Antibody Fv mutations against the chaperone NapD

Target, NapD from Chromatiales (possibly a single domain): MDASTRAAVLKGPGAGQLHVASVIVHCRPEKLQSLKAWLIEQEGVEIPVSSPEGKLVVVSESDSERAIADLMQMIGDRPGVLNTAMVYHEIIDNEDDSP

Starting Fv: VH: EVKLEESGGGLVQPGGSMKLSCAASGFTLSSIEIDWVRQSPEKGLEWVAEIGPLLSGNAIHYAESVKGRFTVSRDDSKSSVYLQMNSLRAEDTGIYYCSGESLLYWGQGTLVTVSA VL: QVVLTQSPGIMSASPGEKVTITCSASSSVDDMYWFQQKPGTSPKLWIYSVDSLKSGVPARFRGSGSGTSYSLTISRMEAEDAATYYCQQYYYGRSTFGGGTKLEIK

A model of the two together, with the target as the first chain:
């Protein structure tokens, strides 16, 4: 499912790419508040959807595919996280970066 | 960035009614949980009510102290949540906050005074 | 439901003193949260997941505890730390708060 990812497109530094990913996360309900508190501390992360049952949609903007993969691993390692799945990934190239 | 702003507070007599509003920006309101929390010198912070996101069916829950007297509603087209307070009592006096994302974001609060 | 009992209700500390505020839960909880509130402002999340400091919180703050016993500690009191601190627990969309600890500067 394509999460409604109208995230603003920003020109990123570095490699000339902006990565926007949507990740579905399911966690134990009693860990939801701590997971959300941790998530909003992470740079480029928003939580457009969450429920008391412990289901979340997490949107990430980053400058590399590796940063997205690292984030997903960190989410998966948080206490009470049962699973994660990336359901959308958009790569936005910097037009000035012509090889 | 999530921003929340309460309004509608003021002075009301016991037995009266009042409607509070919570205007929200920086997110899609239908996808976020909103809570009402009140504060008084006697009781400190006290959770009052919640309305859940669309995915949870907009489930609504109340603290026992307000059940039957308070009603939470939302109007996603106006990015707003409301707290209708009926049969007000002196002990309902306090600052009422709306809070989002499981108490991670807070508005500035609006004062409700229930006094003869 | 879980009842949180904070101690002390009010305390004063001189600059540089170590401060410890406690929060006891009526039954074991999985996490503990701390909010700071200064007069005329709304509560701010200060510590989450027992011991994680919110961004911008000075490193002199520490959270600790497990089960039914939790603490917020300030290693060296500063004037700006004067505030009311609330512990809070969360379960399945519901929150309960401790009664608060008012911390004053001497």
């Amino acid at each position: 499912m394509d999460a409604s990812t109208r995230a603003a497109v920003l020109k990123g530094p570095g490699a000339g790419q902006l990565h926007v990913a949507s990740v579905i996360v399911h966690c134990r309900p009693e860990k939801l508040q701590s997971l959300k508190a941790w998530l909003i501390e992470q740079e480029g992360v928003e939580i457009p959807v969450s429920s008391p049952e412990g289901k979340l949609v997490v949107v990430s903007e980053s400058d590399s595919e590796r940063a997205i993969a690292d984030l997903m691993q960190m989410i998966g390692d948080r206490p009470g996280v049962l699973n994660t799945a990336m359901v959308y990934h958009e790569i936005i190239d910097n037009e000035d970066d012509s090889p | 960035e999530v921003k929340l702003e309460e309004s509608g507070g003021g002075l009301v007599q016991p037995g009266g009614s009042m409607k509070l509003s919570c205007a929200a920006s920086g997110f899609t309101l239908s996808s976020i949980e909103i809570d009402w929390v009140r504060q008084s010198p006697e009781k400190g912070l006290e959770w009052v009510a919640e309305i859940g996101p669309l995915l949870s069916g907009n489930a609504i829950h109340y603290a026992e102290s307000v059940k039957g007297r308070f009603t939470v509603s939302r109007d996603d087209s106006k990015s707003s949540v409301y707290l209708q307070m009926n049969s007000l009592r002196a002990e309902d006096t306090g600052i009422y906050y709306c809070s989002g994302e499981s108490l991670l974001y807070w508005g500035q609060g609006t004062l409700v005074t229930v006094s003869a | 439901q879980v009842v949180l009992t904070q101690s002390p209700g009010i305390m004063s500390a001189s600059p540089g003193e170590k401060v410890t505020i406690t929060c006891s839960a009526s039954s074991s909880v999985d996490d503990m949260y701390w909010f700071q509130q200064k007069p005329g402002t709304s509560p701010k999340l200060w510590i989450y997941s027992v011991d994680s400091l919110k961004s911008g919180v000075p490193a002199r703050f520490r959270g600790s505890g497990s089960g039914t016993s939790y603490s917020l500690t300030i290693s060296r009191m500063e004037a700006e730390d004067a505030a009311t601190y609330y512990c809070q627990q969360y379960y399945y969309g519901r929150s309960t708060f401790g009664g608060g600890t008012k911390l004053e500067i001497k």

The site centred on a helical stretch of NapD from P29 to E41, with P48 and V49 alongside. The light chain (LC) lay along the helix, while the heavy chain (HC) met K36, A37 and I40 and reached across to P48 and V49. Antibody residues carry HC or LC and are numbered sequentially along each chain; unprefixed residues are NapD's.

All structures and outcomes here were computed, and none was tested experimentally. Each trial was compared with the baseline, the best design up to that point.

Trial 1. HC L104→V, LC L53→F and LC Y90→L were made together. HC L104 had packed against K36, A37 and I40, and LC Y90 against L32 and Q33; LC L53 had no stable contact. The variant was a far poorer predicted binder, with no reliable pose. Losing the aromatic ring over L32 and Q33 was one possible cause.

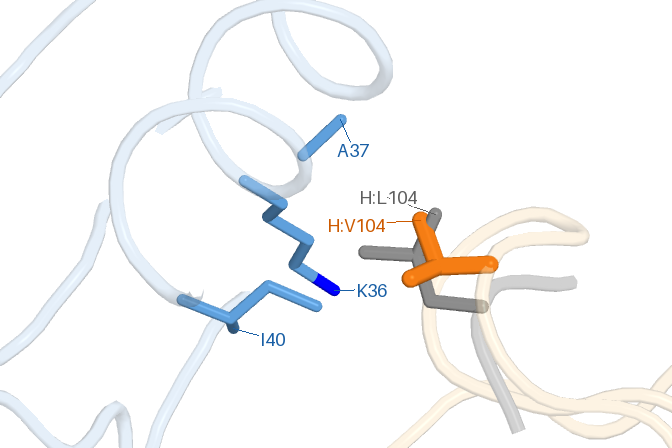
HC L104→V beside K36, A37 and I40, with the old side chain gray, the new one orange and target residues blue. In every panel, a dashed line is a polar contact in that particular model; a bond that most other predictions lack is treated as absent in the text.

Trial 2. HC S31→N changed a residue that hydrogen-bonded to the P48 backbone and touched V49, and LC K54→R changed a salt-bridge partner of E41. The pair was predicted to be neutral. Asparagine kept the serine's contacts and arginine kept the bridge, as might be expected of conservative swaps, though some packing on E41 and V49 disappeared.

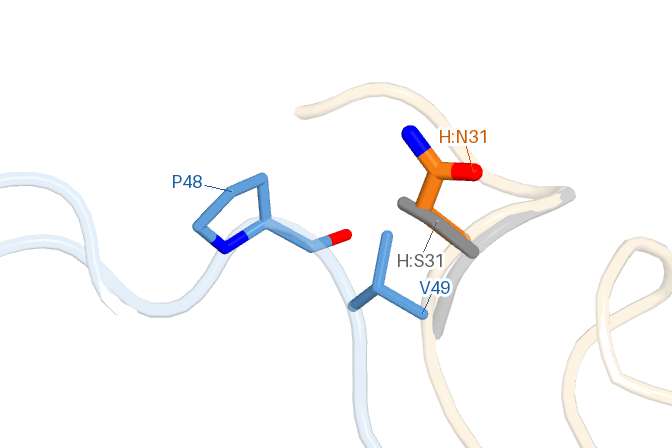
HC S31→N beside P48 and V49.

Trial 3. HC P53→I came with LC D30→S, Y48→R and L53→I. LC Y48, a framework residue, had rested on A37, W38 and E41, and LC D30 had sat against E30 while its backbone bonded to K31. The other positions made little or no contact. Predicted binding was much worse, and no dependable complex emerged. Arginine may have suited the nonpolar A37 and W38 poorly.

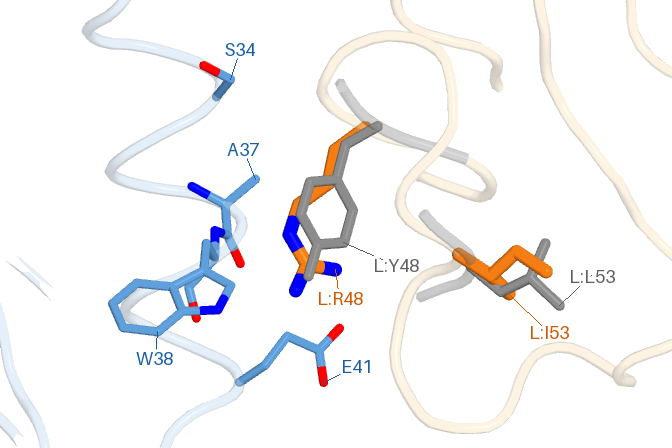
LC Y48→R and L53→I near A37, W38 and E41, overlaid on the baseline pose.

Trial 4. HC E101→S and LC D31→S removed salt-bridge partners of K36 and K31, respectively, while HC Y105→P replaced a residue grazing I40. These mutations were predicted to impair binding severely, leaving the pose uncertain. Lost charge pairing or a proline-distorted CDR-H3 could have been responsible.

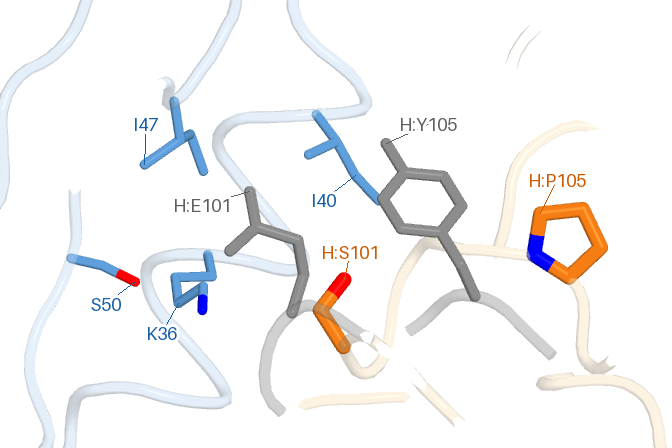
HC E101→S and Y105→P near K36 and I40, overlaid on the baseline pose.

Trial 5. HC L104→M and LC Y48→L altered residues on either side of A37, and LC S49→Q enlarged one that only brushed S34 and R78. The combination was predicted to be strongly deleterious. With no trustworthy pose, crowding by the glutamine and loss of the ring against W38 remained guesses.

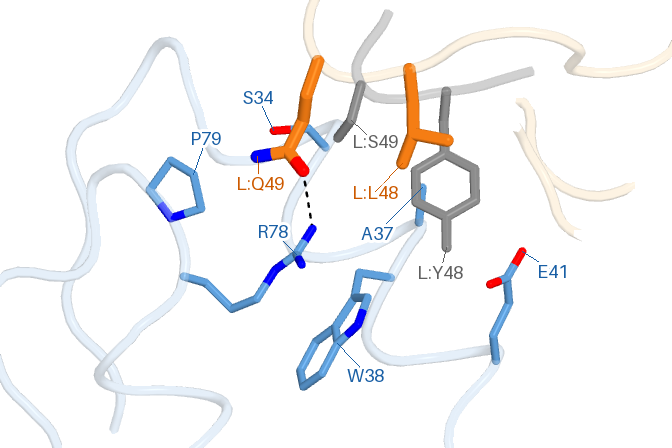
LC Y48→L and S49→Q near S34, A37, W38 and R78.

Trial 6. HC S56→G, LC S49→T and LC K54→Y were combined. HC S56 had skimmed S51 to E53, LC S49 had skimmed S34 and R78, and LC K54 had paired with E41. The variant was predicted to bind far worse and could not be placed reliably. Added bulk at either LC position may have disturbed the fit of CDR-L2.

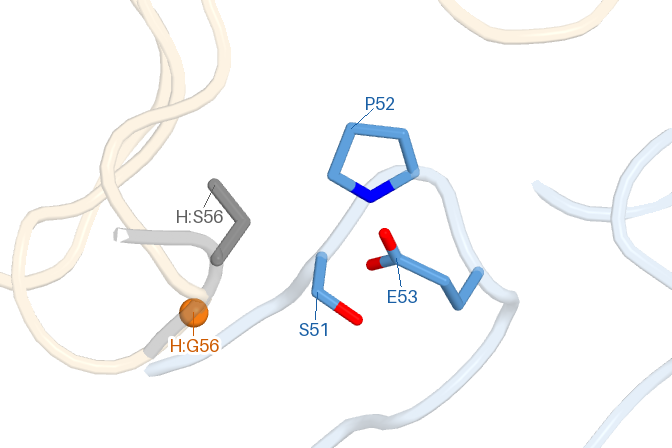
HC S56→G near S51, P52 and E53, overlaid on the baseline pose.

Trial 7. LC D30→Y, Y90→L and Y91→R changed residues covering the start of the helix, from E30 to Q33. Together they were predicted to diminish binding sharply, and the pose was unresolved. Relieving the like-charge pairing of LC D30 with E30 was evidently not enough, perhaps because the tyrosine packing went too.

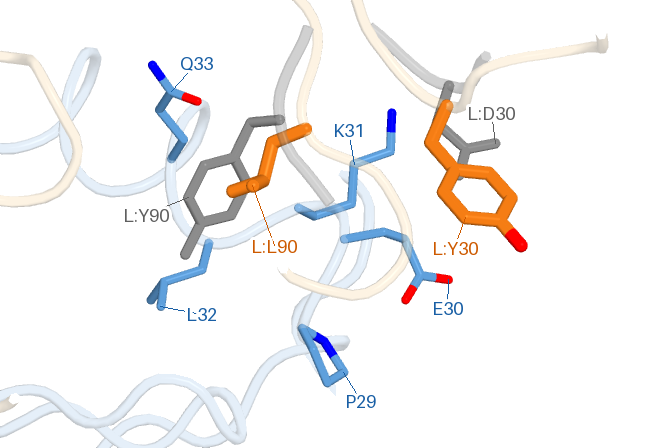
LC D30→Y and Y90→L near E30, K31, L32 and Q33.

Trial 8. HC S31→G, beside P48 and V49, joined LC Y33→R, Y48→F and Y90→W. These tyrosines had lined the helix from L32 to E41, with LC Y33 bonding to the S34 backbone. The result was a much poorer predicted binder without a credible pose. Arginine or the larger tryptophan may have fitted badly around Q33.

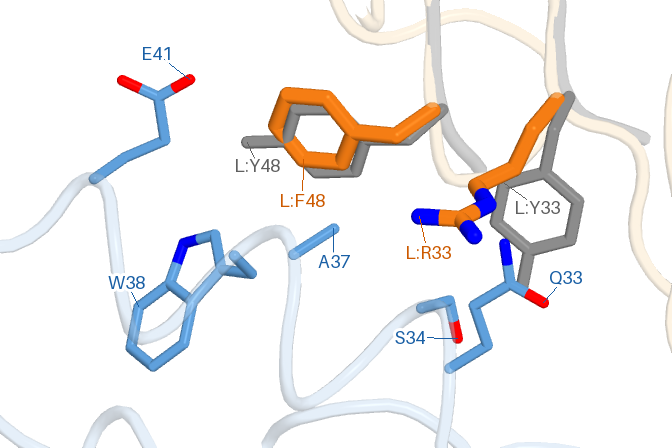
LC Y48→F and Y33→R near Q33, S34, A37 and W38, overlaid on the baseline pose.

Trial 9. HC S31→D, HC P53→A and LC Y90→K replaced residues that had met P48 and V49, grazed S50 to P52, and packed on L32 and Q33, respectively. The set was predicted to impair binding greatly, and no convincing complex formed. Every variant lacking LC Y90 had fared this way, suggesting a need for that tyrosine, although it was never changed alone.

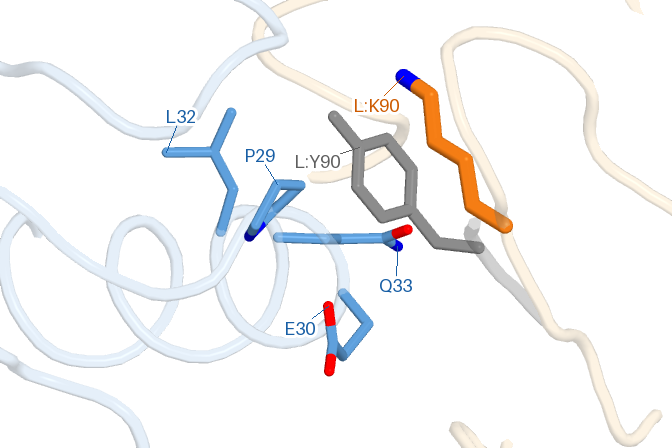
LC Y90→K near L32 and Q33.

Trial 10. HC P53→M, at the rim, accompanied LC D31→K and Y48→F. LC D31 had paired with K31 and hydrogen-bonded to S34, while LC Y48 had covered A37, W38 and E41. The variant was predicted to bind much worse, with no settled pose. Lysine facing K31 plausibly turned attraction into repulsion.

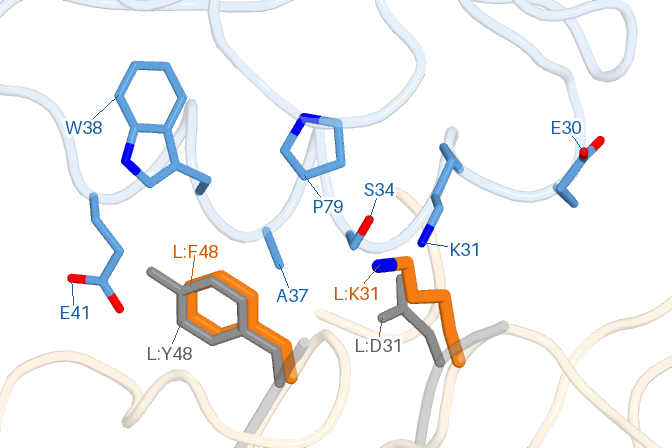
LC Y48→F and D31→K near K31, S34 and W38, overlaid on the baseline pose.

Trial 11. HC S31→N, at the P48 and V49 contact, was paired with LC S52→E, where serine had no consistent partner. This was a better predicted binder and became the baseline. LC E52 formed a salt bridge with R78, and HC N31 packed on P48 and V49 without the backbone hydrogen bond. Since the asparagine had brought no gain in trial 2, the new bridge was the likelier cause.

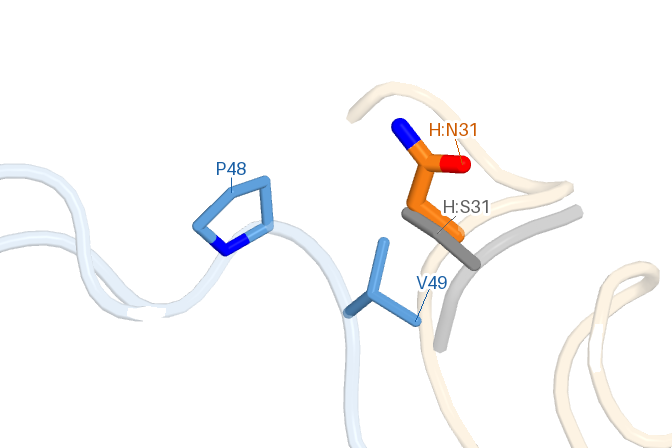
HC S31→N beside P48 and V49.

Trial 12. HC L29→F and LC V29→I changed residues with no lasting target contact, and LC Y92→L replaced one then touching P29 and E53. The mutations were predicted to improve binding and were carried forward. LC L92 kept the P29 contact. S34 gained interactions with LC Y33, Y48 and S49, although LC S49 lost a bond to R78. The loops may have settled differently, but the mutated residues' own contacts did not explain the gain.

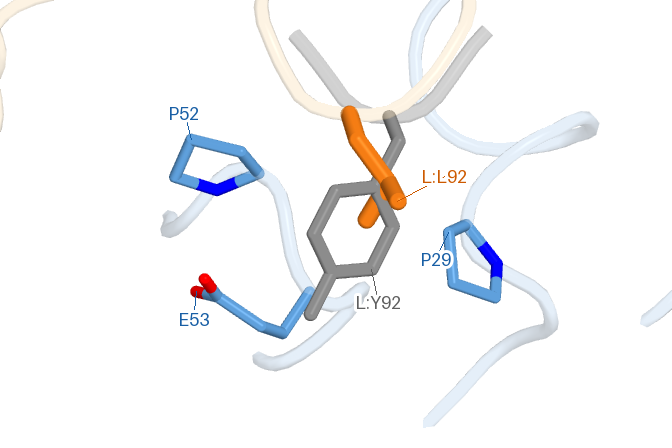
LC Y92→L near P29, P52 and E53.

Trial 13. HC S102→Y, LC Y48→F and LC S49→L came together. HC S102 had hydrogen-bonded to Q33 and K36, LC Y48 had covered S34, A37 and W38, and the LC S49 backbone had bonded to S34. The change was predicted to be highly deleterious, and the pose was indeterminate. Both serines lay close to the helix, where larger side chains may not have fitted.

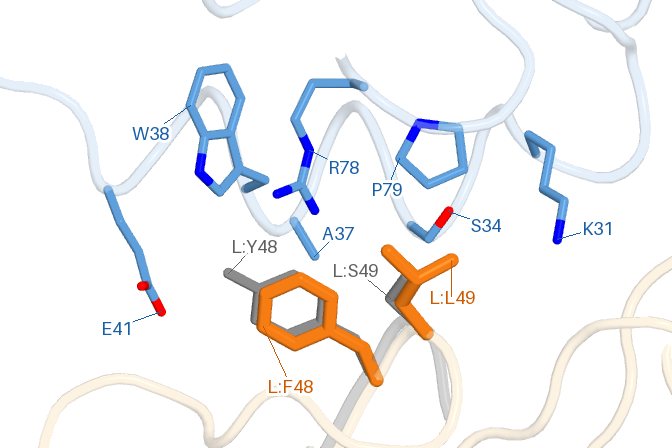
LC Y48→F and S49→L near S34, A37, W38 and R78.

Trial 14. HC S102→H, next to Q33 and K36, was combined with LC D31→Y and Y48→N, whose original residues both contacted S34. This variant was a far poorer predicted binder and lacked a reliable pose. Bulk at HC 102 was again a suspect, as were the lost aspartate and ring.

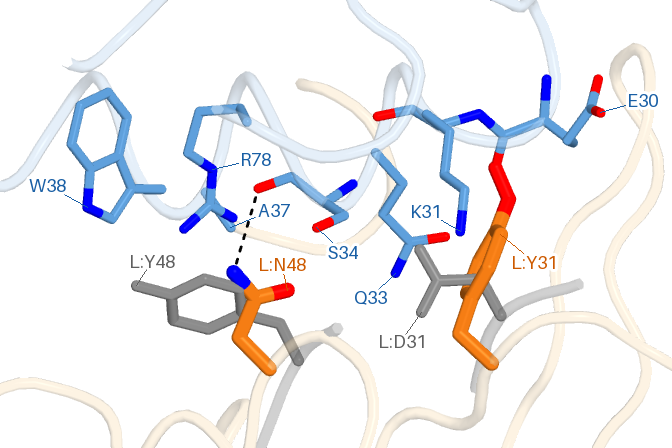
LC Y48→N and D31→Y near K31, S34, A37 and W38.

Trial 15. The mutations were HC E33→D, G52→L, S102→A and L104→V. HC E33 had paired with K36, HC G52 had no regular partner, and HC S102 and L104 had spanned Q33 to I40. The set was predicted to boost binding and became the baseline. HC D33 kept its bridge, HC L52 reached P52, HC A102 packed on Q33 and K36, and HC V104 on A37 and I40. HC E101 traded its K36 bridge for packing on I40, HC N31 and S56 gained hydrogen bonds, and LC Y33 lost its bonds to S34. Compact side chains may have let the helix sit closer. The valine's presence here suggested it had not been the main problem in trial 1.

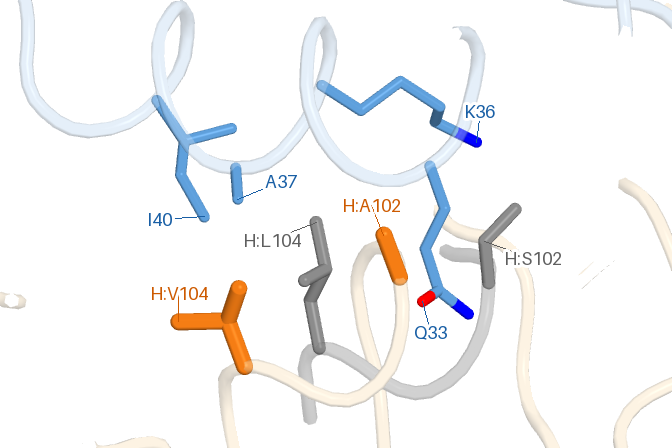
HC L104→V and S102→A beside Q33, K36, A37 and I40.

Trial 16. HC I34→M and P53→T changed residues lacking steady contacts, while LC Y33→I replaced one touching Q33, S34 and A37. The variant was predicted to bind better and was adopted as the baseline. HC T53 hydrogen-bonded to the P48 backbone, and LC I33 touched only Q33. HC D33 gained a bond to S50 and HC A102 a backbone bond to Q33, while LC K54 lost its E41 bridge. Threonine's hydroxyl, absent from the earlier HC 53 replacements, may have contributed.

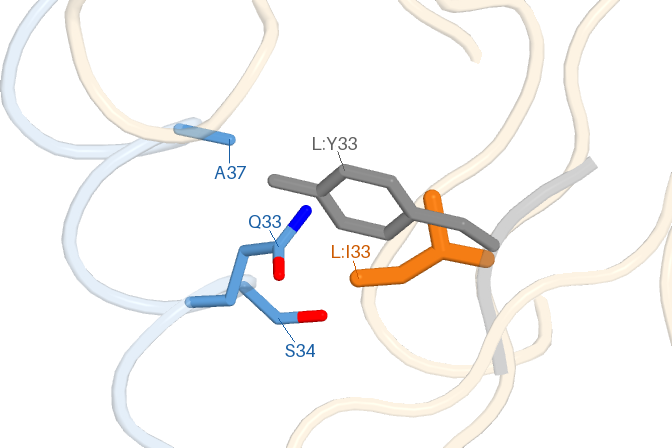
LC Y33→I beside Q33, S34 and A37.

Trial 17. HC T28→L and LC G93→Y altered residues grazing E46 and P52, respectively, alongside LC D30→G and Y48→F. LC D30 had bridged to R28, close to E30, and LC Y48 had covered S34, A37 and W38 and hydrogen-bonded to E41. The set was predicted to be neutral and was not kept. LC G30 retained the backbone bond to K31, LC F48 retained the packing, and LC Y93 met P52. Restored bridges from LC D31 to K31 and LC K54 to E41 may have offset the lost polar contacts. Phenylalanine was therefore tolerated at LC 48, at least in this setting.

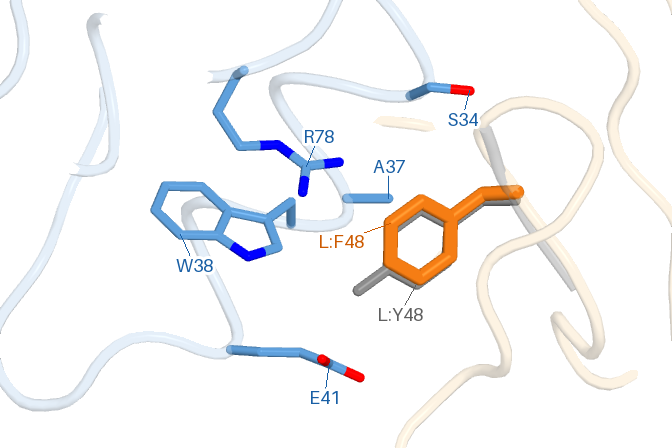
LC Y48→F beside S34, A37, W38 and E41.

The best design came from trial 16 and carried the mutations of trials 11, 12, 15 and 16. It was a far better predicted binder than the starting Fv, with a confidently modelled interface.

Final Fv: VH: EVKLEESGGGLVQPGGSMKLSCAASGFTFSNIDMDWVRQSPEKGLEWVAEILTLLSGNAIHYAESVKGRFTVSRDDSKSSVYLQMNSLRAEDTGIYYCSGEALVYWGQGTLVTVSA VL: QVVLTQSPGIMSASPGEKVTITCSASSSIDDMIWFQQKPGTSPKLWIYSVDELKSGVPARFRGSGSGTSYSLTISRMEAEDAATYYCQQYYLGRSTFGGGTKLEIK

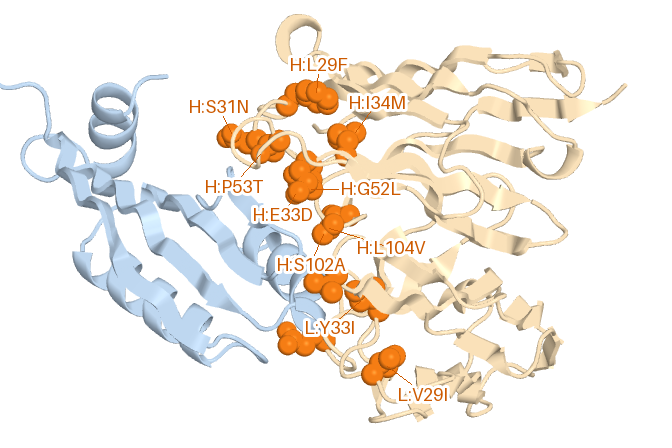
The final complex, with NapD pale blue, the Fv pale orange and side chains differing from the start as orange spheres.

The predictions favored close packing along the NapD helix: tyrosine at LC 90 over L32 and Q33, an aromatic ring at LC 48 over A37 and W38, a small residue at HC 102 against Q33 and K36, and a compact hydrophobic one at HC 104 against A37 and I40. Around this core they favored acids at HC 33 for K36, LC 52 for R78 and LC 31 near K31 and S34. Small polar residues suited the neighbouring segment, with HC N31, T53 and S56 bonding to E46 and the P48 and S50 backbones.

The changes to avoid, as far as combined mutations could show, were enlarging HC 102 or LC 49, replacing LC Y90 or D31, removing the ring at LC 48, and putting arginine at LC 33.